The starting design is an 87-residue minibinder of three helices, set against a group 1 truncated hemoglobin from Pseudomonadota. Its first two helices lie along a broad, mostly hydrophobic stretch of the target, and the third adds a smaller patch. Every structure and binding outcome here is a computed prediction, with no laboratory measurement behind it.

Target: MTSLYDKLGGAPAVEAAVDIFYGKVLADARIKHFFSSTDMARQRQHQKSFLTFAFGGPNAYHGRNMRAAHQQLVDKLGLDDSHFDAVVENLAATLGALGVPQALIAEVGQVAASVRDDVLGR

Starting design: PFFFELAEAFYREALAIIEEAMDNPDLSEGEYSILYLMLTGLQAFMRAIIRRLAAEGAPEEELRRRQRELQEARLRSDRRFLRRIRQ

This is the structural model for those sequences.
Amino acid sequence: MTSLYDKLGGAPAVEAAVDIFYGKVLADARIKHFFSSTDMARQRQHQKSFLTFAFGGPNAYHGRNMRAAHQQLVDKLGLDDSHFDAVVENLAATLGALGVPQALIAEVGQVAASVRDDVLGR
Amino acid sequence: PFFFELAEAFYREALAIIEEAMDNPDLSEGEYSILYLMLTGLQAFMRAIIRRLAAEGAPEEELRRRQRELQEARLRSDRRFLRRIRQ
């Protein structure tokens, strides 16, 4: 039995939407500098710090220490509300273009807002 | 239920593509962090799907399956992060 998904073009349409989402995020002025190839020295410095922190005591890799490592990355890169917003807004725009109902898109925003502070280490 | 199949297909395809990108050993910390935010957005999307399906009376077993799928994706994200910081 052919599903509605298949009748609407299936995998190619979804793949196109995913490419659009990925492309929107990579091109967003609030974010695109994170993908600069000219940031090699900064990358090496952050990678060394990250590894040093992550190789703490025997249980460092579970629970609190994993969250602390993510927090340190957030702090060092200066991740903030504008980066979070850029990702969520571009996801919402992509879902809208795909035809996802606006009520579901609004709920995505509410769910994302509920985890914003955890993600940004606040 | 009317666009849930499409929404879930988008989630699964985007998740697969982003997870493949996150397995790239040459990612900068900045690149990794933005991909991580994208995964967070996808997780919010799937949670919203589950909430809407529950509100529309979807069978409990169907909800539990999607919740397990989401939990497994979170575990893969944690394992990927641990492997990265050990390299």
């Amino acid at each position: 039995m052919t599903s509605l998904y298949d009748k609407l073009g299936g995998a190619p349409a979804v793949e196109a939407a995913v490419d659009i989402f990925y492309g929107k995020v990579l091109a967003d002025a609030r974010i695109k500098h994170f993908f600069s190839s000219t940031d090699m020295a900064r990358q090496r410095q952050h990678q060394k710090s990250f590894l040093t922190f992550a190789f703490g005591g025997p249980n460092a890799y579970h629970g609190r220490n994993m969250r602390a490592a993510h927090q340190q990355l957030v702090d060092k890169l200066g991740l903030d509300d504008s980066h979070f917003d850029a990702v969520v807004e571009n996801l919402a725009a992509t879902l809208g273009a795909l035809g996802v109902p606006q009520a579901l898109i609004a709920e995505v925003g509410q769910v994302a807002a509920s985890v914003r502070d955890d993600v940004l280490g606040r | 239920p009317f666009f849930f199949e499409l929404a879930e297909a988008f989630y699964r395809e985007a998740l697969a593509i982003i997870e493949e990108a996150m397995d790239n050993p040459d990612l900068s910390e900045g690149e990794y962090s933005i991909l991580y935010l994208m995964l967070t957005g996808l997780q919010a999307f799937m949670r919203a799907i589950i909430r809407r399906l529950a509100a529309e009376g979807a069978p409990e077993e169907e909800l539990r399956r999607r919740q397990r799928e989401l939990q497994e994706a979170r575990l893969r994200s944690d394992r990927r992060f641990l492997r990265r910081i050990r390299q």

Changes always refer to the binder, and target residues are identified as such. Each design is built on, and compared with, the best design so far.

Binder E5 grazes target S3 and Y5, E31 rests on target F35, and F81 meets target M66, A69 and H70. Is E5→M/E31→Q/F81→Y expected to enhance or reduce affinity?

Prediction: It is expected to reduce it greatly. No reliable placement emerges, so there are no new contacts to explain the loss.

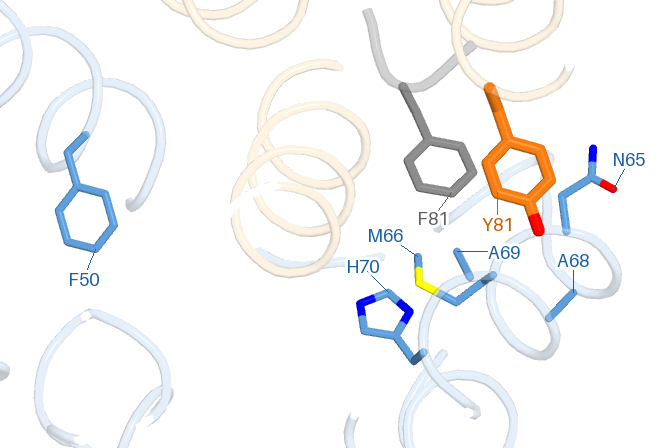
F81→Y near target M66, A69 and H70, with the old side chain gray, the new one orange and target residues blue. The close-ups each come from a single predicted structure, whose polar contacts are dashed; only those that persist from model to model count as bonds in the text.

Binder E13 touches target V14 and V18, close to the like charge of target E15. Binder A14 and I17 also meet target V18, and T40 meets target V119. Would E13→K/A14→S/I17→L/T40→L disrupt binding?

Prediction: Yes, severely. K13 forms a salt bridge with target E15, but S14 only brushes the surface, and binder F45 and I49 lose target L104. One favorable charge pair apparently cannot offset looser packing.

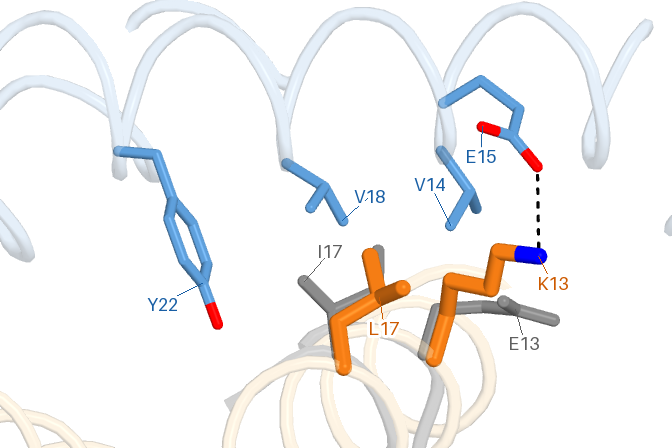
E13→K and I17→L beside target V14, E15, V18 and Y22.

Binder F3 touches target P101, E31 target F35, and A44 target V111 and A112, while Q43 has no lasting partner. Suppose we can only afford variants that improve binding. Does F3→D/E31→Q/Q43→E/A44→V qualify?

Prediction: It doesn't; binding falls sharply. V44 adds target V108, but D3 holds nothing, and contacts with target L104 and E107 are lost along the second helix. Trading a ring for a charge, or crowding position 44, may be responsible.

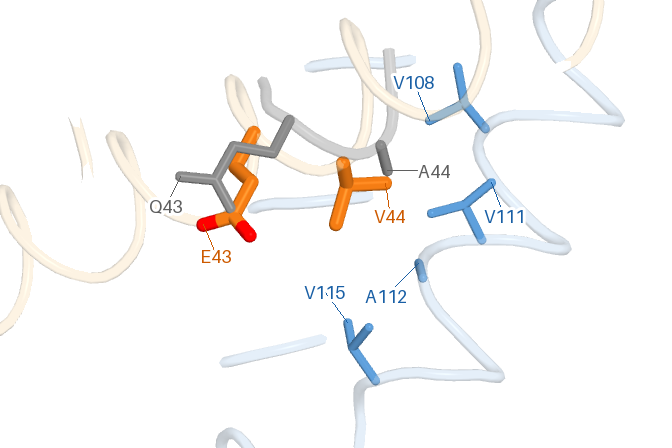
A44→V and Q43→E, with target V108, V111, A112 and V115.

Binder A14 meets target V18, E29 target Q47, L73 and L77, E31 target F35, and L82 target Y61 and M66. Should A14→L/E29→Q/E31→D/L82→Q raise or lower affinity?

Prediction: It should lower it greatly. The binder finds no dependable pose, and we cannot single out a culprit.

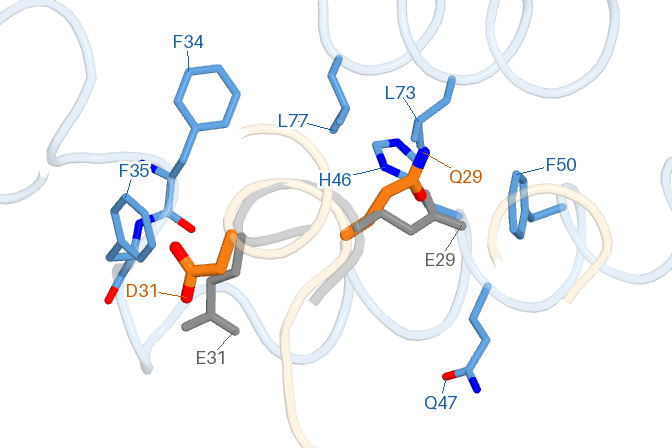
E29→Q and E31→D overlaid on the earlier pose, near target F35, Q47, L73 and L77.

Binder F10 nestles among target A17, V18, F21, L91, T94, L95 and L98. Binder E29 meets target Q47, L73 and L77, L37 target H83, F84 and V87, and T40 target V119. Would F10→G/E29→Q/L37→I/T40→V disrupt binding?

Prediction: Yes, badly, and the placement becomes uncertain. Glycine removes a large hydrophobic anchor and tends to destabilize helices, making it a likely, though unisolated, cause.

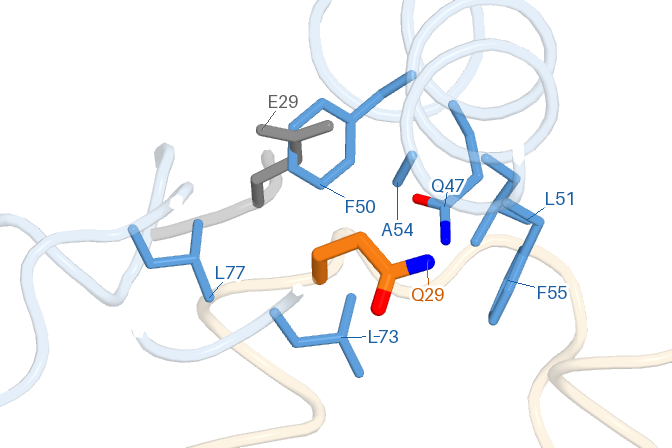
E29→Q near target Q47, F50, L73 and L77.

Binder L27 sits in a loop without steady target contact. Does L27→V earn a place in our budget?

Prediction: It does; binding goes up. V27 has no steady contact either, but binder I17 gains target Y22 and E31 gains target M40. The benefit seems indirect, perhaps through how the loop seats the helices. We carry this change forward.

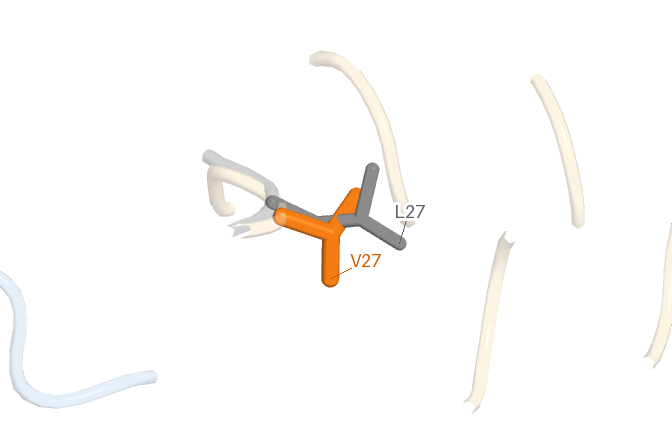
L27→V, with no target residue close enough to draw.

In this design, binder E29 meets target F50, L51 and L77, R47 target V111, and F81 target F50, M66, A69 and H70. Binder D26 has no regular partner. Is D26→N/E29→D/R47→E/F81→L expected to enhance or reduce affinity?

Prediction: It is expected to enhance it. D29 keeps target F50 and L77, E47 keeps target V111, and L81 meets target A69 and L73. Binder Y36 gains a hydrogen bond to target H70, and L37 reaches target L79. Smaller side chains may let this region settle closer, though credit belongs to the set. All four are kept.

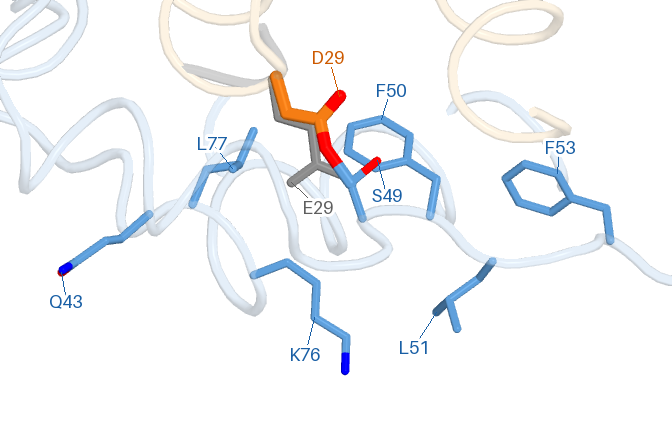
E29→D near target F50, L51, K76 and L77.

Binder L6 touches target L98, F10 occupies its pocket around target F21, and F45 meets target L95 and V108. Would L6→V/F10→M/F45→I disrupt binding?

Prediction: Yes, binding weakens. V6 and I45 pick up neighbors, but M10 no longer reaches target L91 and L95. Methionine probably fills this pocket less well than a ring does.

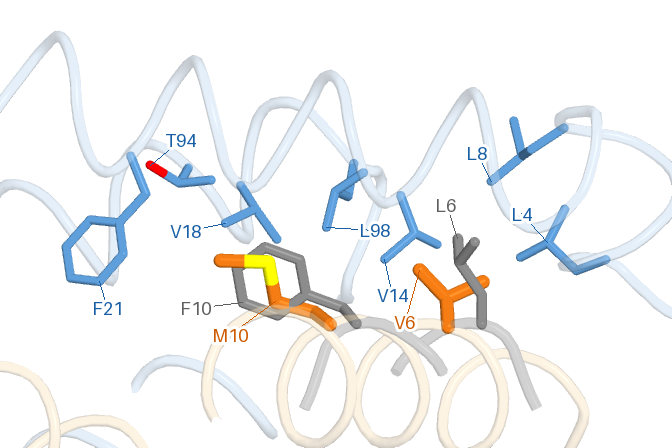
F10→M and L6→V among target L4, L8, V18, F21 and L98.

Binder F2 leans on target L4. If only improvements are worth paying for, does F2→Y qualify?

Prediction: It doesn't; binding is essentially flat. Y2 keeps the same contact, and its hydroxyl appears to add nothing. We stay with F2.

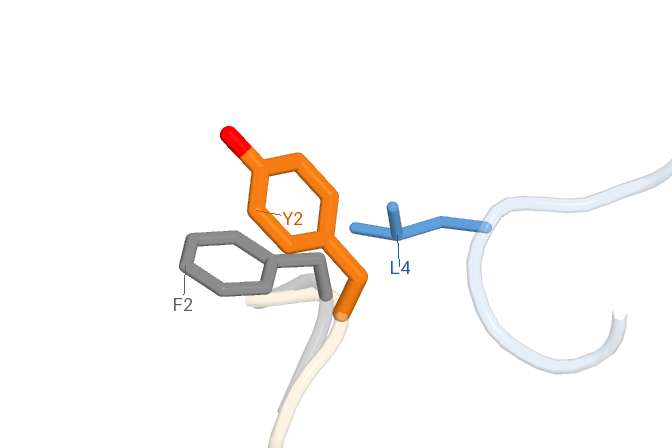
F2→Y beside target L4.

Binder I18 touches target Y22, Y36 hydrogen-bonds to target H70, and M38 sits among target F21, Y22, V25 and V87. Binder N26 has no steady partner. Should I18→V/N26→R/Y36→H/M38→R raise or lower affinity?

Prediction: It should do neither, although the binder takes a different pose. H36 loses its contacts, V18 moves to target D19, and R38 forms a salt bridge with that aspartate, near the like charge of target R44. This says little about whether the original pocket tolerates arginine, and the set is not kept.

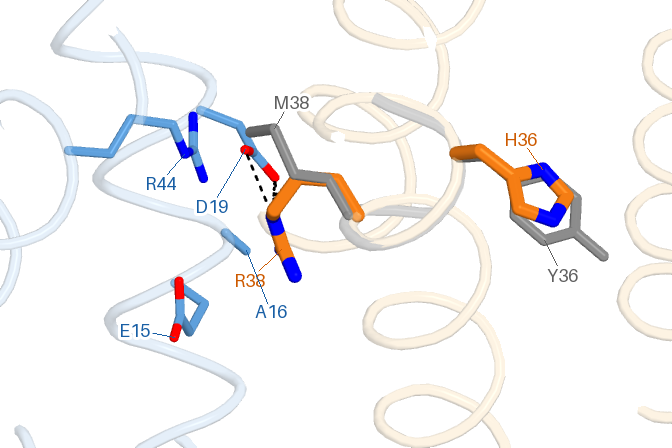
M38→R and Y36→H near target E15, D19 and R44, with the old binder overlaid on the new pose.

Binder I17 touches target V18 and Y22, while R84 has no lasting contact. Binder I85 meets target F50, F53, A69 and Q72 and makes a backbone hydrogen bond with target L51. Would I17→E/R84→Q/I85→F disrupt binding?

Prediction: No, it enhances binding. F85 lies against target A69, Q72, L73 and L77, and binder L81 gains target H70. E17 keeps target V18 but approaches the like charge of target D19, and Q84 stays free. The ring's hydrophobic fit is a plausible, unisolated source of the gain. All three go forward.

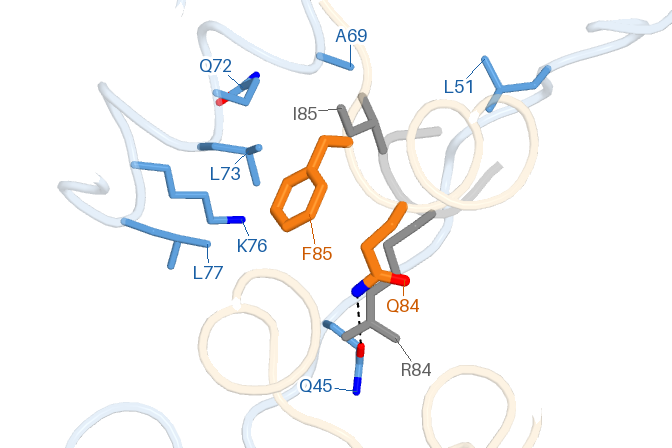
I85→F and R84→Q, with target A69, Q72, L73 and L77.

Binder M38 occupies its pocket by target F21 and V25, and F45 meets target L95 and V108. Binder G41 skims target L91 and V108, and Q87 skims target A68 and Q72. Does M38→Q/G41→N/F45→Y/Q87→F merit our budget?

Prediction: It doesn't; binding drops steeply, with no trustworthy pose. Three polar groups facing a hydrophobic surface may shed water without finding hydrogen-bond partners.

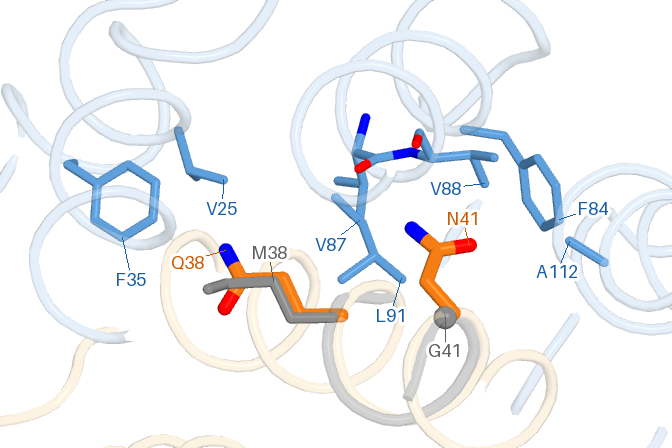
M38→Q and G41→N overlaid on the earlier pose, near target V25, F35, V87 and L91.

Take binder G41 alone, in light contact with target L91 and V108. Is G41→A expected to enhance or reduce affinity?

Prediction: It is expected to do neither. A41 also brushes target V87 and V88, suggesting room for a methyl group but little reward. Glycine stays.

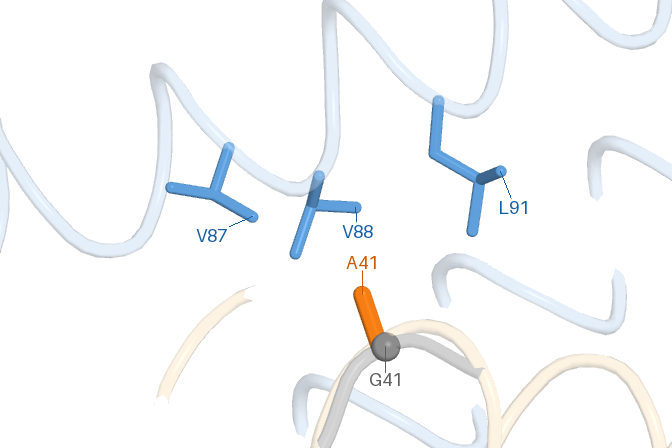
G41→A facing target V87, V88 and L91.

Binder D29 now forms a salt bridge with target K76 and touches target L77. Binder A44 meets target V111 and A112, and L81 target M66, A69, H70 and L73. Would D29→L/A44→L/L81→V disrupt binding?

Prediction: Yes, heavily, and the pose shifts. L29 turns to target Q43 without the salt bridge, V81 retains only target A69, and binder R51 loses its salt bridge with target E107. L44 adds target V115, but its bulk may displace the helix.

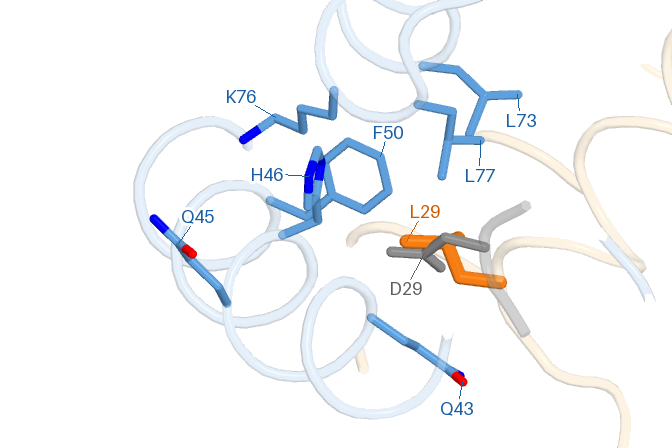
D29→L near target Q43, K76 and L77.

Binder R86 makes no sustained contact. With funds only for improvements, does R86→S qualify?

Prediction: It doesn't; binding holds about level. S86 merely grazes target F55, so this position probably contributes little. Arginine stays.

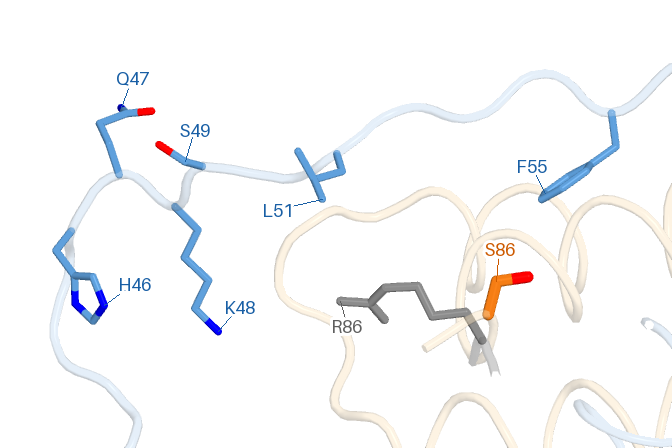
R86→S near target L51 and F55.

Binder I34 rests against target I31, F34 and F35. Should I34→M raise or lower affinity?

Prediction: It should do neither. M34 keeps those contacts and adds target L79, so either hydrophobic side chain seems to serve. Isoleucine stays.

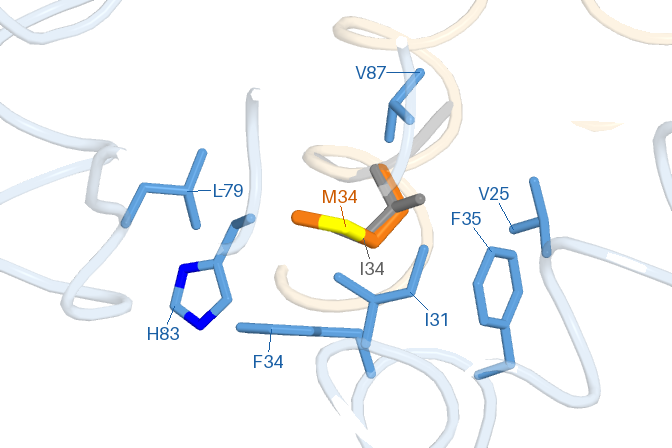
I34→M among target I31, F34, F35 and L79.

The best design overall carries I17→E/D26→N/L27→V/E29→D/R47→E/F81→L/R84→Q/I85→F. It is predicted to bind far better than the start, with a confidently modelled interface.

Final design: PFFFELAEAFYREALAEIEEAMDNPNVSDGEYSILYLMLTGLQAFMEAIIRRLAAEGAPEEELRRRQRELQEARLRSDRRLLRQFRQ

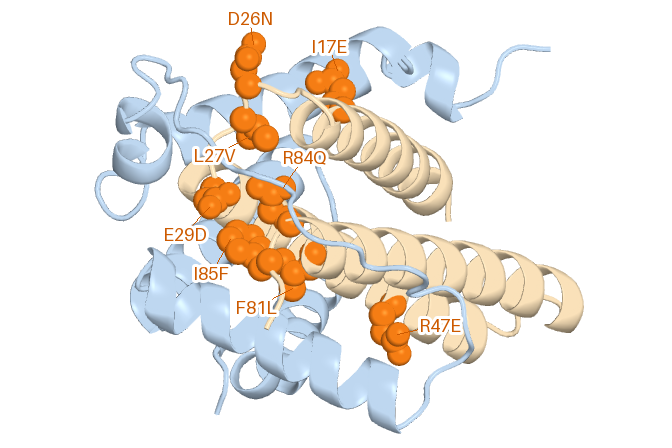
The final complex, with the target pale blue, the binder pale orange and side chains that differ from the start as orange spheres.

What does this target want? The predictions favor a broad hydrophobic face: phenylalanine at binder position 10 for the pocket around target F21 and L95, isoleucine or methionine at 34, and nonpolar L37, M38 and F45 along the second helix. Small residues suit binder positions 41 and 44, and valine suits the loop at 27. Binder L81 and F85 cover the patch around target A69 and L73. Polar contacts complete the fit, pairing binder D29 with target K76, Y36 with target H70, R51 with target E107 and D78 with target H62.

The predictions discourage shrinking binder F10, enlarging A44, removing the acid at 29 and putting polar groups into the hydrophobic face. Those warnings all come from combined changes, so they are inferences about individual positions.